Scientist: An arginine shares a largely helical site with several aromatic residues on our target, the CRISPR type III-B/RAMP module-associated protein Cmr5 from Blautia, or possibly one domain of it.

The target sequence is: MKNNEKFQTDVEMVPKALRDQAQTREPEEEAIGLYRKFTTTKQEPVRLAAALRGFFLPEAEDQEKEAYGIYLKSRIRPAVEALIDGDDVEKLEELESLGWLDGKNLDSFIRIARQKQKNAALVWFLHLKKEKNGFKDRDFSL

The starting nanobody is: EVQLVESGGGLVQAGGSLRLSCVASGITEQSFRMAWYRQPPGNERDWVATILDDDTFYADSVKGRFTVSRDNAKNTLYLQMNSLEPEDTATYYCWDVANKIWGQGTLVTVSS

The two are predicted to dock like this:
């Protein structure tokens, strides 16, 4: 429990530091720096944050994006929790379009979004849950 | 100069096992950040497994059957492949994740 609380705190703080560093770099230099951080860090929250930012960076090379994707998919629960912290529906939609969100954790993500008052993410997860349960809704409405 | 050489491929019957090796030569890193990919005949290269230091990751299609391991003293990455199926037929490549370097590949053929 204490380790999970520290991990969640690090997940919230590290993306801000990466964003602040990005404001001083050209896009290609940011992509190179993110990949170097991703491959060299031994701190899991730093690796996760670098992968999340790097995966969505258009300047990332195809092989870099694949490496980020492999990591993010294997760490999908903390990746989604980090996107909830940023209320980042656009990236959440992208992960869903890739088929990486399977629904088993939806109630947990809804609770997290509600507790942290991340309203766009909360609404998005509620819609996603309804869509995945759509056959039940149709049965009841008839 | 870093070079990667795969070995251990060959012909094996379904249900069999093989162990692939990837030897890294040159002055290399102190931590292992390597991956295995495979390219089935006529298809694109698919990810198989990754090791990032002490963490290992596997494609769903091989999880439970394949195991990646390393010998840091020999700068060697291994892929133990068990319960092989014809769909595992491919050229297997190792990939240095940090340096973005591919090996030459080793062919694995799994027959019925």
């Amino acid at each position: 429990m204490k380790n999970n609380e520290k991990f969640q705190t690090d997940v919230e703080m590290v993306p801000k530091a990466l964003r602040d560093q990005a404001q001083t770099r050209e896009p290609e230099e940011e992509a190179i720096g993110l990949y170097r951080k991703f491959t060299t860090t031994k701190q899991e929250p730093v690796r996760l944050a670098a992968a999340l930012r790097g995966f969505f960076l258009p300047e990332a090379e195809d092989q870099e994006k694949e490496a980020y994707g492999i990591y993010l998919k294997s760490r999908i629960r903390p990746a989604v929790e980090a996107l909830i912290d940023g209320d980042d529906v656009e990236k959440l939609e992208e992960l869903e379009s890739l088929g990486w969100l399977d629904g088993k954790n939806l109630d947990s993500f809804i609770r997290i979004a509600r507790q942290k008052q991340k309203n766009a993410a909360l609404v998005w997860f509620l819609h996603l849950k309804k869509e995945k349960n759509g056959f039940k809704d149709r049965d009841f409405s008839l | 100069e870093v070079q990667l050489v795969e070995s251990g491929g060959g012909l094996v019957q379904a249900g069999g096992s093989l162990r692939l090796s990837c030897v890294a030569s040159g002055i290399t890193e102190q931590s292992f950040r390597m991956a295995w990919y495979r390219q089935p005949p006529g298809n694109e290269r698919d990810w198989v497994a990754t090791i990032l230091d002490d963490d290992t990751f596997y494609a769903d299609s091989v999880k439970g059957r394949f195991t990646v391991s390393r010998d840091n003293a020999k700068n060697t990455l291994y892929l133990q492949m068990n319960s092989l199926e014809p769909e595992d037929t491919a050229t297997y490549y190792c990939w240095d994740v940090a340096n973005k370097i591919w090996g030459q590949g080793t062919l694995v053929t799994v027959s019925s």

Colleague: That arginine is R47, counting sequentially along each chain without antibody numbering. All structures and outcomes here are model predictions, untested by experiment.

Scientist: What does F57L do in the binder's CDR2?

Colleague: It ranks better and becomes the running best. F57 lies against the target's Y71, S74 and R75, whereas leucine keeps only S74. The smaller side chain may fit this helix more easily, though the contacts alone don't explain the gain.

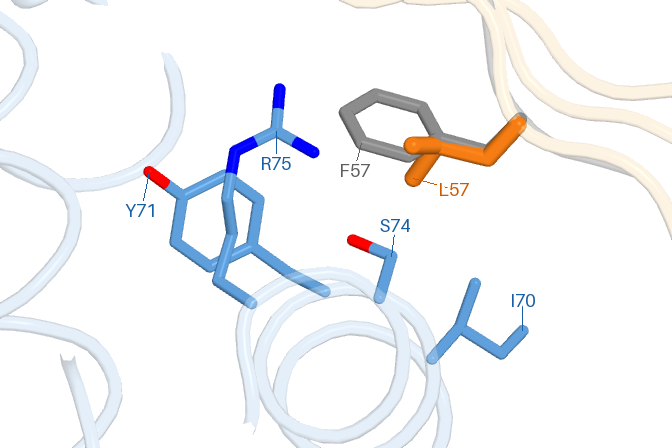
F57L beside target I70, Y71, S74 and R75, with the old side chain gray, the new one orange and target residues blue. Each close-up shows one of several predicted models, with close polar atoms joined by dashes; the text follows the consensus of the predictions, so the two can differ.

Scientist: What about S31T in CDR1 together with K100P in CDR3?

Colleague: The pair is predicted to be severely damaging, and the binder cannot be placed reliably. S31 has no lasting contact, but K100 touches target Y35 and forms salt bridges with E61 and E64. Proline lacks that charge and constrains the backbone, a plausible cause, although this mutant cannot separate the two mutations.

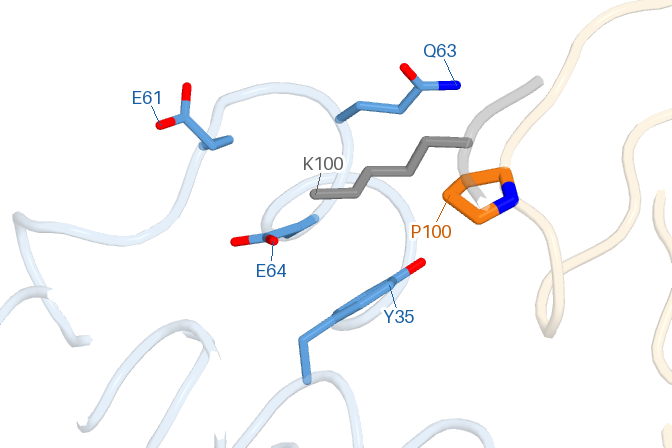
K100P with target Y35, E61, Q63 and E64.

Scientist: And R33Y, in CDR1?

Colleague: Predicted affinity increases greatly, so it is carried forward. R33 hydrogen-bonds to the backbone of target T39 and touches T39 and T40, but sits near the like-charged R47. Tyrosine removes that charge and packs against F38 and T39, while binder F32 gains contact with target K42. Together these apparently outweigh losing the hydrogen bond and binder D53's salt bridge to R47.

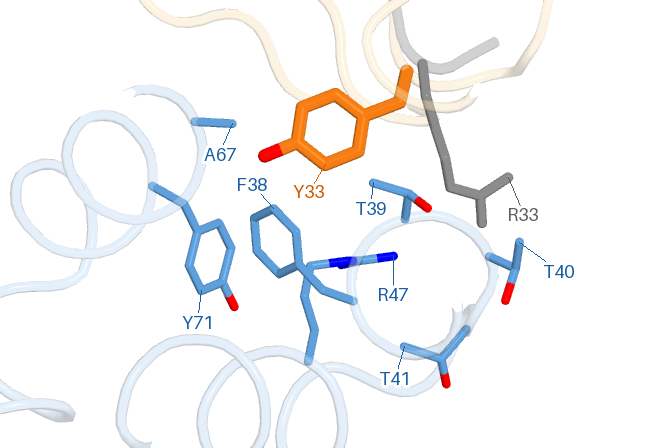
R33Y among target residues including F38, T39, T40 and R47.

Scientist: How does V97K fare in CDR3?

Colleague: It comes out far behind in the prediction. V97 makes a backbone hydrogen bond to target Y35, and with lysine no dependable arrangement emerges. Lysine has the same backbone groups, so I suspect its long, charged side chain is hard to accommodate.

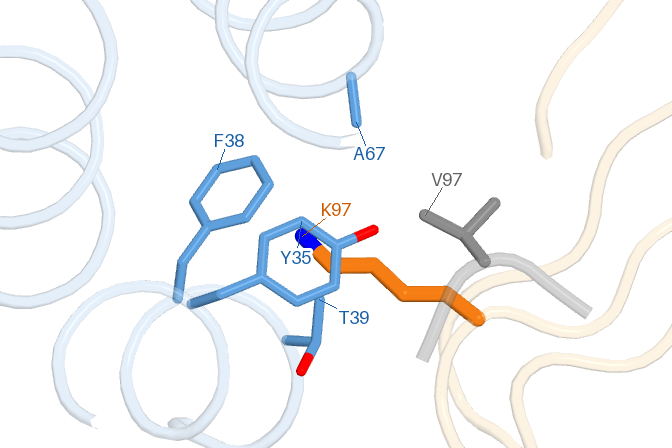
V97K laid onto the earlier design's pose, with target Y35, F38, T39 and A67.

Scientist: What happens with F32E in CDR1?

Colleague: It is predicted to be tolerated, with no real gain, so F32 stays. The ring rests on target T39, T40 and K42, while glutamate only grazes K42. Binder D53 regains its salt bridge with R47, which may offset the lost packing.

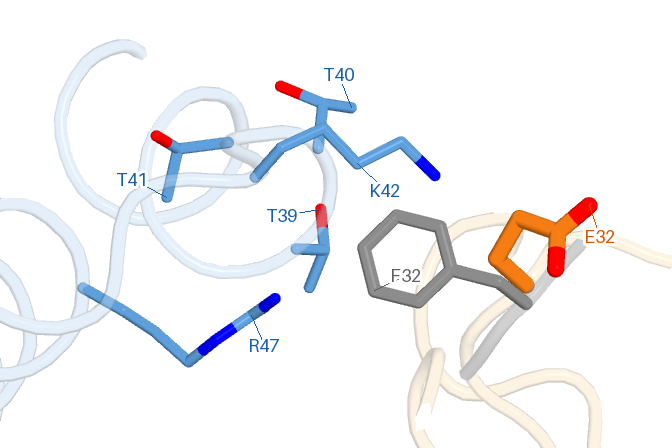
F32E near target T39, T40, K42 and R47.

Scientist: Suppose L52F and D55N come together in CDR2?

Colleague: The modelled interface improves, and both join the running best. Like leucine, F52 contacts target R47 and Y71, but offers a flat ring suited to arginine and aromatic neighbours. At binder position 55, a salt bridge to target R75 becomes a hydrogen bond. Either mutation, or both, could account for the gain.

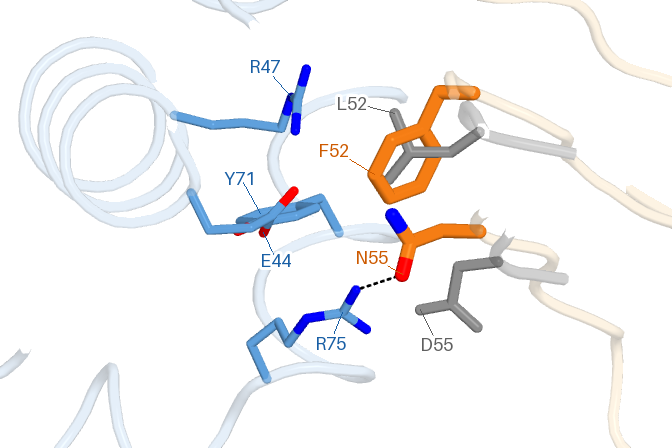
L52F and D55N with target E44, R47, Y71 and R75.

Scientist: What does K100N do in CDR3?

Colleague: Predicted affinity decreases sharply. Lysine packs against target Y35 and E64 and pairs its charge with E61 and E64. The shorter, neutral asparagine merely brushes E61 and Q63. This acidic patch appears to need both reach and positive charge.

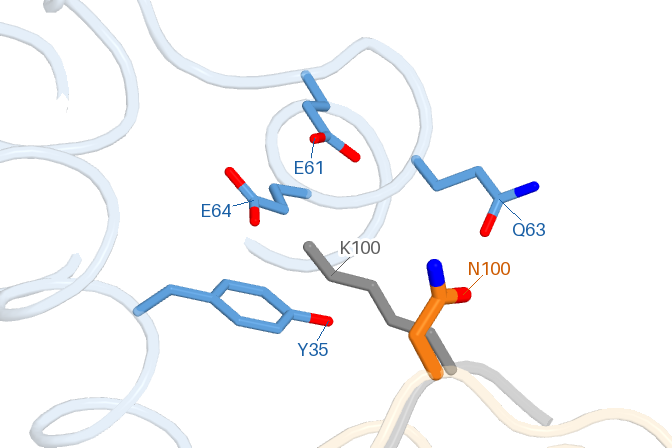
K100N facing target Y35, E61, Q63 and E64.

Scientist: And Y33V in CDR1 combined with F52Q in CDR2?

Colleague: That mutant ranks far worse. Valine keeps target T39 but loses F38, and glutamine keeps R47 but loses Y71. Binder N55 also loses its hydrogen bond to R75. Each mutation gives up contact between aromatic residues, but their shares of the damage are unknown.

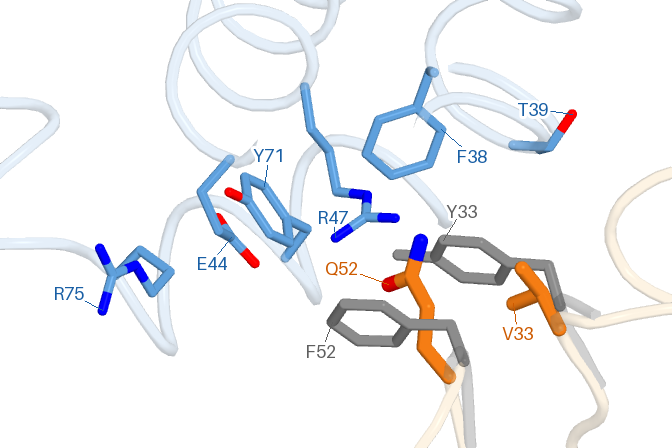
Y33V and F52Q with target residues including F38, T39, R47 and Y71.

Scientist: How about Y33N alone?

Colleague: The modelled interface deteriorates badly. Asparagine trades tyrosine's packing on target F38 and T39 for a hydrogen bond to T39's backbone. Binder F52 picks up F38, while the bond from N55 to R75 disappears. A small polar group seems a poor substitute for the ring's broad surface.

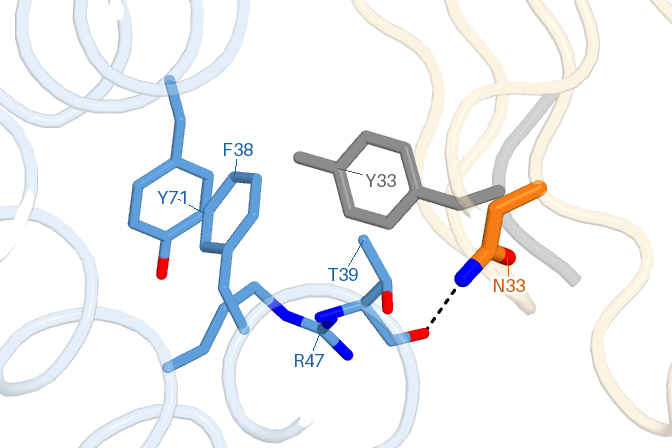
Y33N beside target F38, T39, R47 and Y71.

Scientist: What comes of F52Y?

Colleague: It ranks about level, and F52 is retained. Tyrosine covers target R47 and Y71 as phenylalanine does. Binder D53 gains contact with K42, and N55 loses its bond to R75, which suggests that bond is not essential. The added hydroxyl brings no evident benefit.

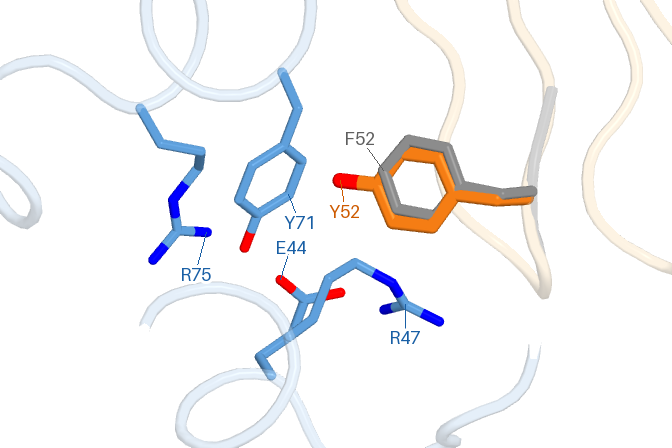
F52Y with target E44, R47, Y71 and R75.

Scientist: And Y33D?

Colleague: It is predicted to be highly damaging. Aspartate forms a salt bridge with target R47 but abandons the packing on F38 and T39. Binder F52 also loses R47, N55 loses its bond to R75, and K100 stops packing on E64. Complementing the arginine's charge apparently cannot repay those losses.

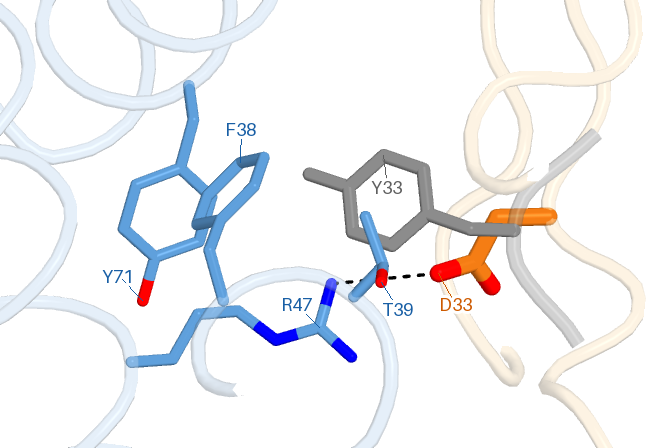
Y33D near target F38, T39, R47 and Y71.

Scientist: What does F52G do?

Colleague: This mutant falls far behind in the prediction. Glycine has no side chain to cover target R47 and Y71. Binder Y33 gains R47 but loses T39, and N55 loses its bond to R75. Binder D53 forms a salt bridge with K42, but D54 approaches the like-charged target E44. The ring probably helps hold its neighbours in position.

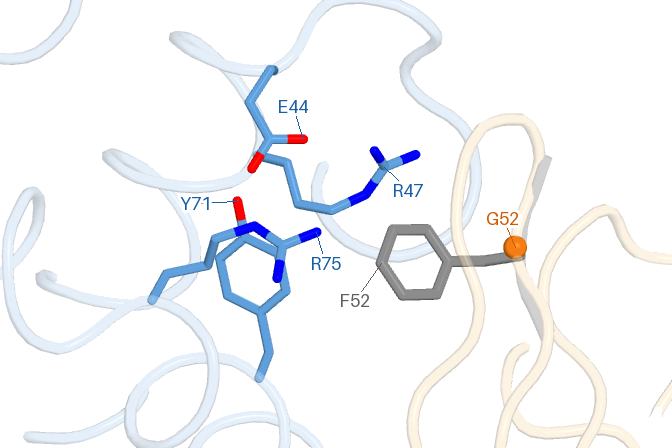
F52G with target E44, R47, Y71 and R75.

Scientist: What about F52L with L57Y, both in CDR2?

Colleague: The pair ranks worse. L52 still touches target R47 and Y71. Where L57 now contacts I70 and S74, tyrosine keeps only S74, and binder N55 loses its bond to R75. This fits a preference for a ring at 52 and an aliphatic side chain at 57, though neither mutation is isolated here.

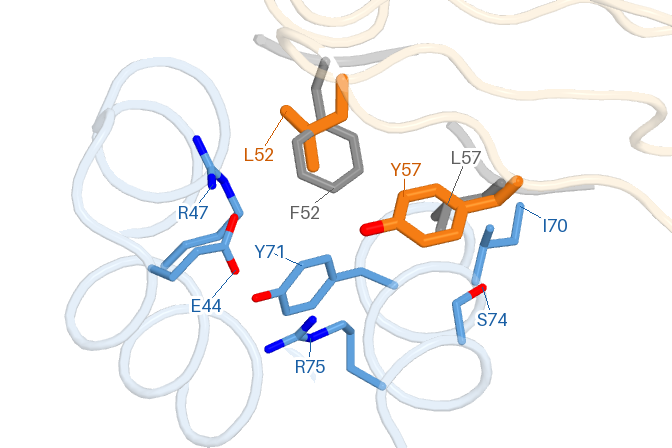
F52L and L57Y with target residues including R47, I70, Y71 and S74.

Scientist: And L57I?

Colleague: Predicted affinity is essentially unchanged, so leucine remains. Isoleucine touches the same target residues, I70 and S74. With size and hydrophobicity preserved, the branching seems to matter little.

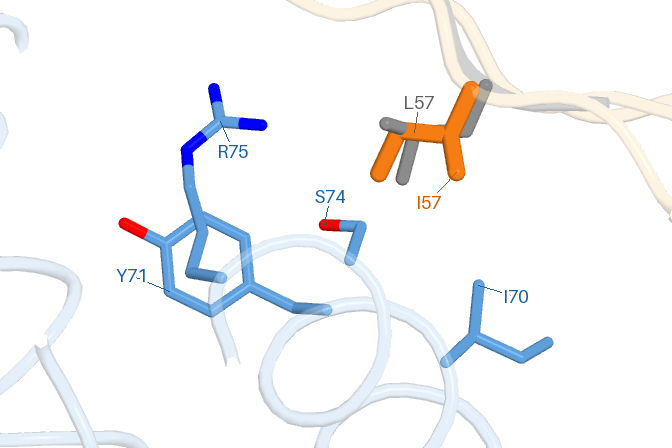
L57I beside target I70, Y71, S74 and R75.

Scientist: How does F52W fare?

Colleague: It is predicted to be tolerated, without displacing the running best. Tryptophan preserves the packing on target R47 and Y71 and adds a hydrogen bond to E44, while binder Y33 gains contact with R47. The larger ring evidently fits, but the contacts don't explain why these additions bring no advantage.

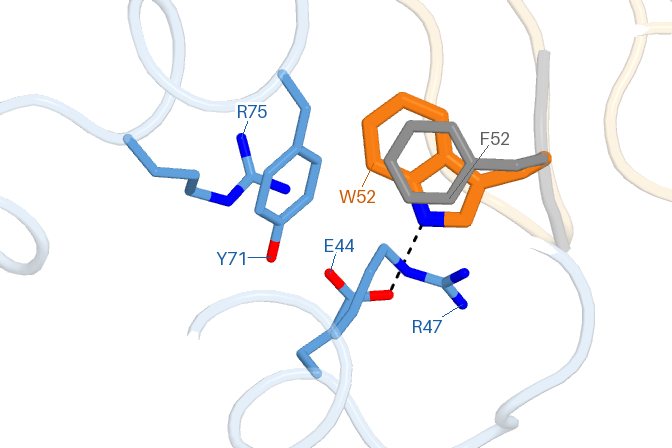
F52W with target E44, R47, Y71 and R75.

Scientist: Which design is best overall?

Colleague: The one carrying R33Y, L52F, D55N and F57L. It ranks far better than the start, and its interface is confidently predicted.

Its sequence is: EVQLVESGGGLVQAGGSLRLSCVASGITEQSFYMAWYRQPPGNERDWVATIFDDNTLYADSVKGRFTVSRDNAKNTLYLQMNSLEPEDTATYYCWDVANKIWGQGTLVTVSS

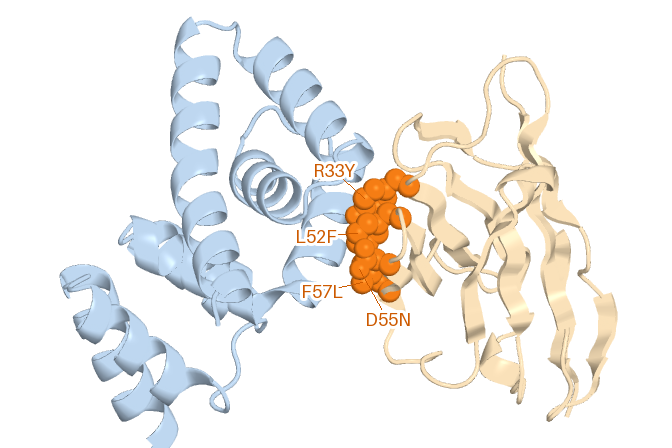
The whole final complex, with the target pale blue, the binder pale orange and side chains that differ from the start as orange spheres.

Scientist: What does this target want from a binder?

Colleague: The predictions favor two rings on the binder: tyrosine at 33 against target F38 and T39, and phenylalanine, tyrosine or tryptophan at 52 against R47 and Y71. They favor leucine or isoleucine at 57 beside I70 and S74, compact valine at 97 by Y35, and lysine at 100 reaching E61 and E64.

Binder N55 hydrogen-bonds to R75, though its own benefit is unresolved. Binder Y37 and W47 in the framework meet target E66 and I70, and W95 and A98 meet Q63 and T39, but their preferences are untested.

The predictions argue against arginine or small polar residues at 33, glycine at 52, lysine at 97 and giving up the lysine at 100. Above all, they favor keeping the aromatic packing at 33 and 52, even when a replacement offers a new hydrogen bond or salt bridge.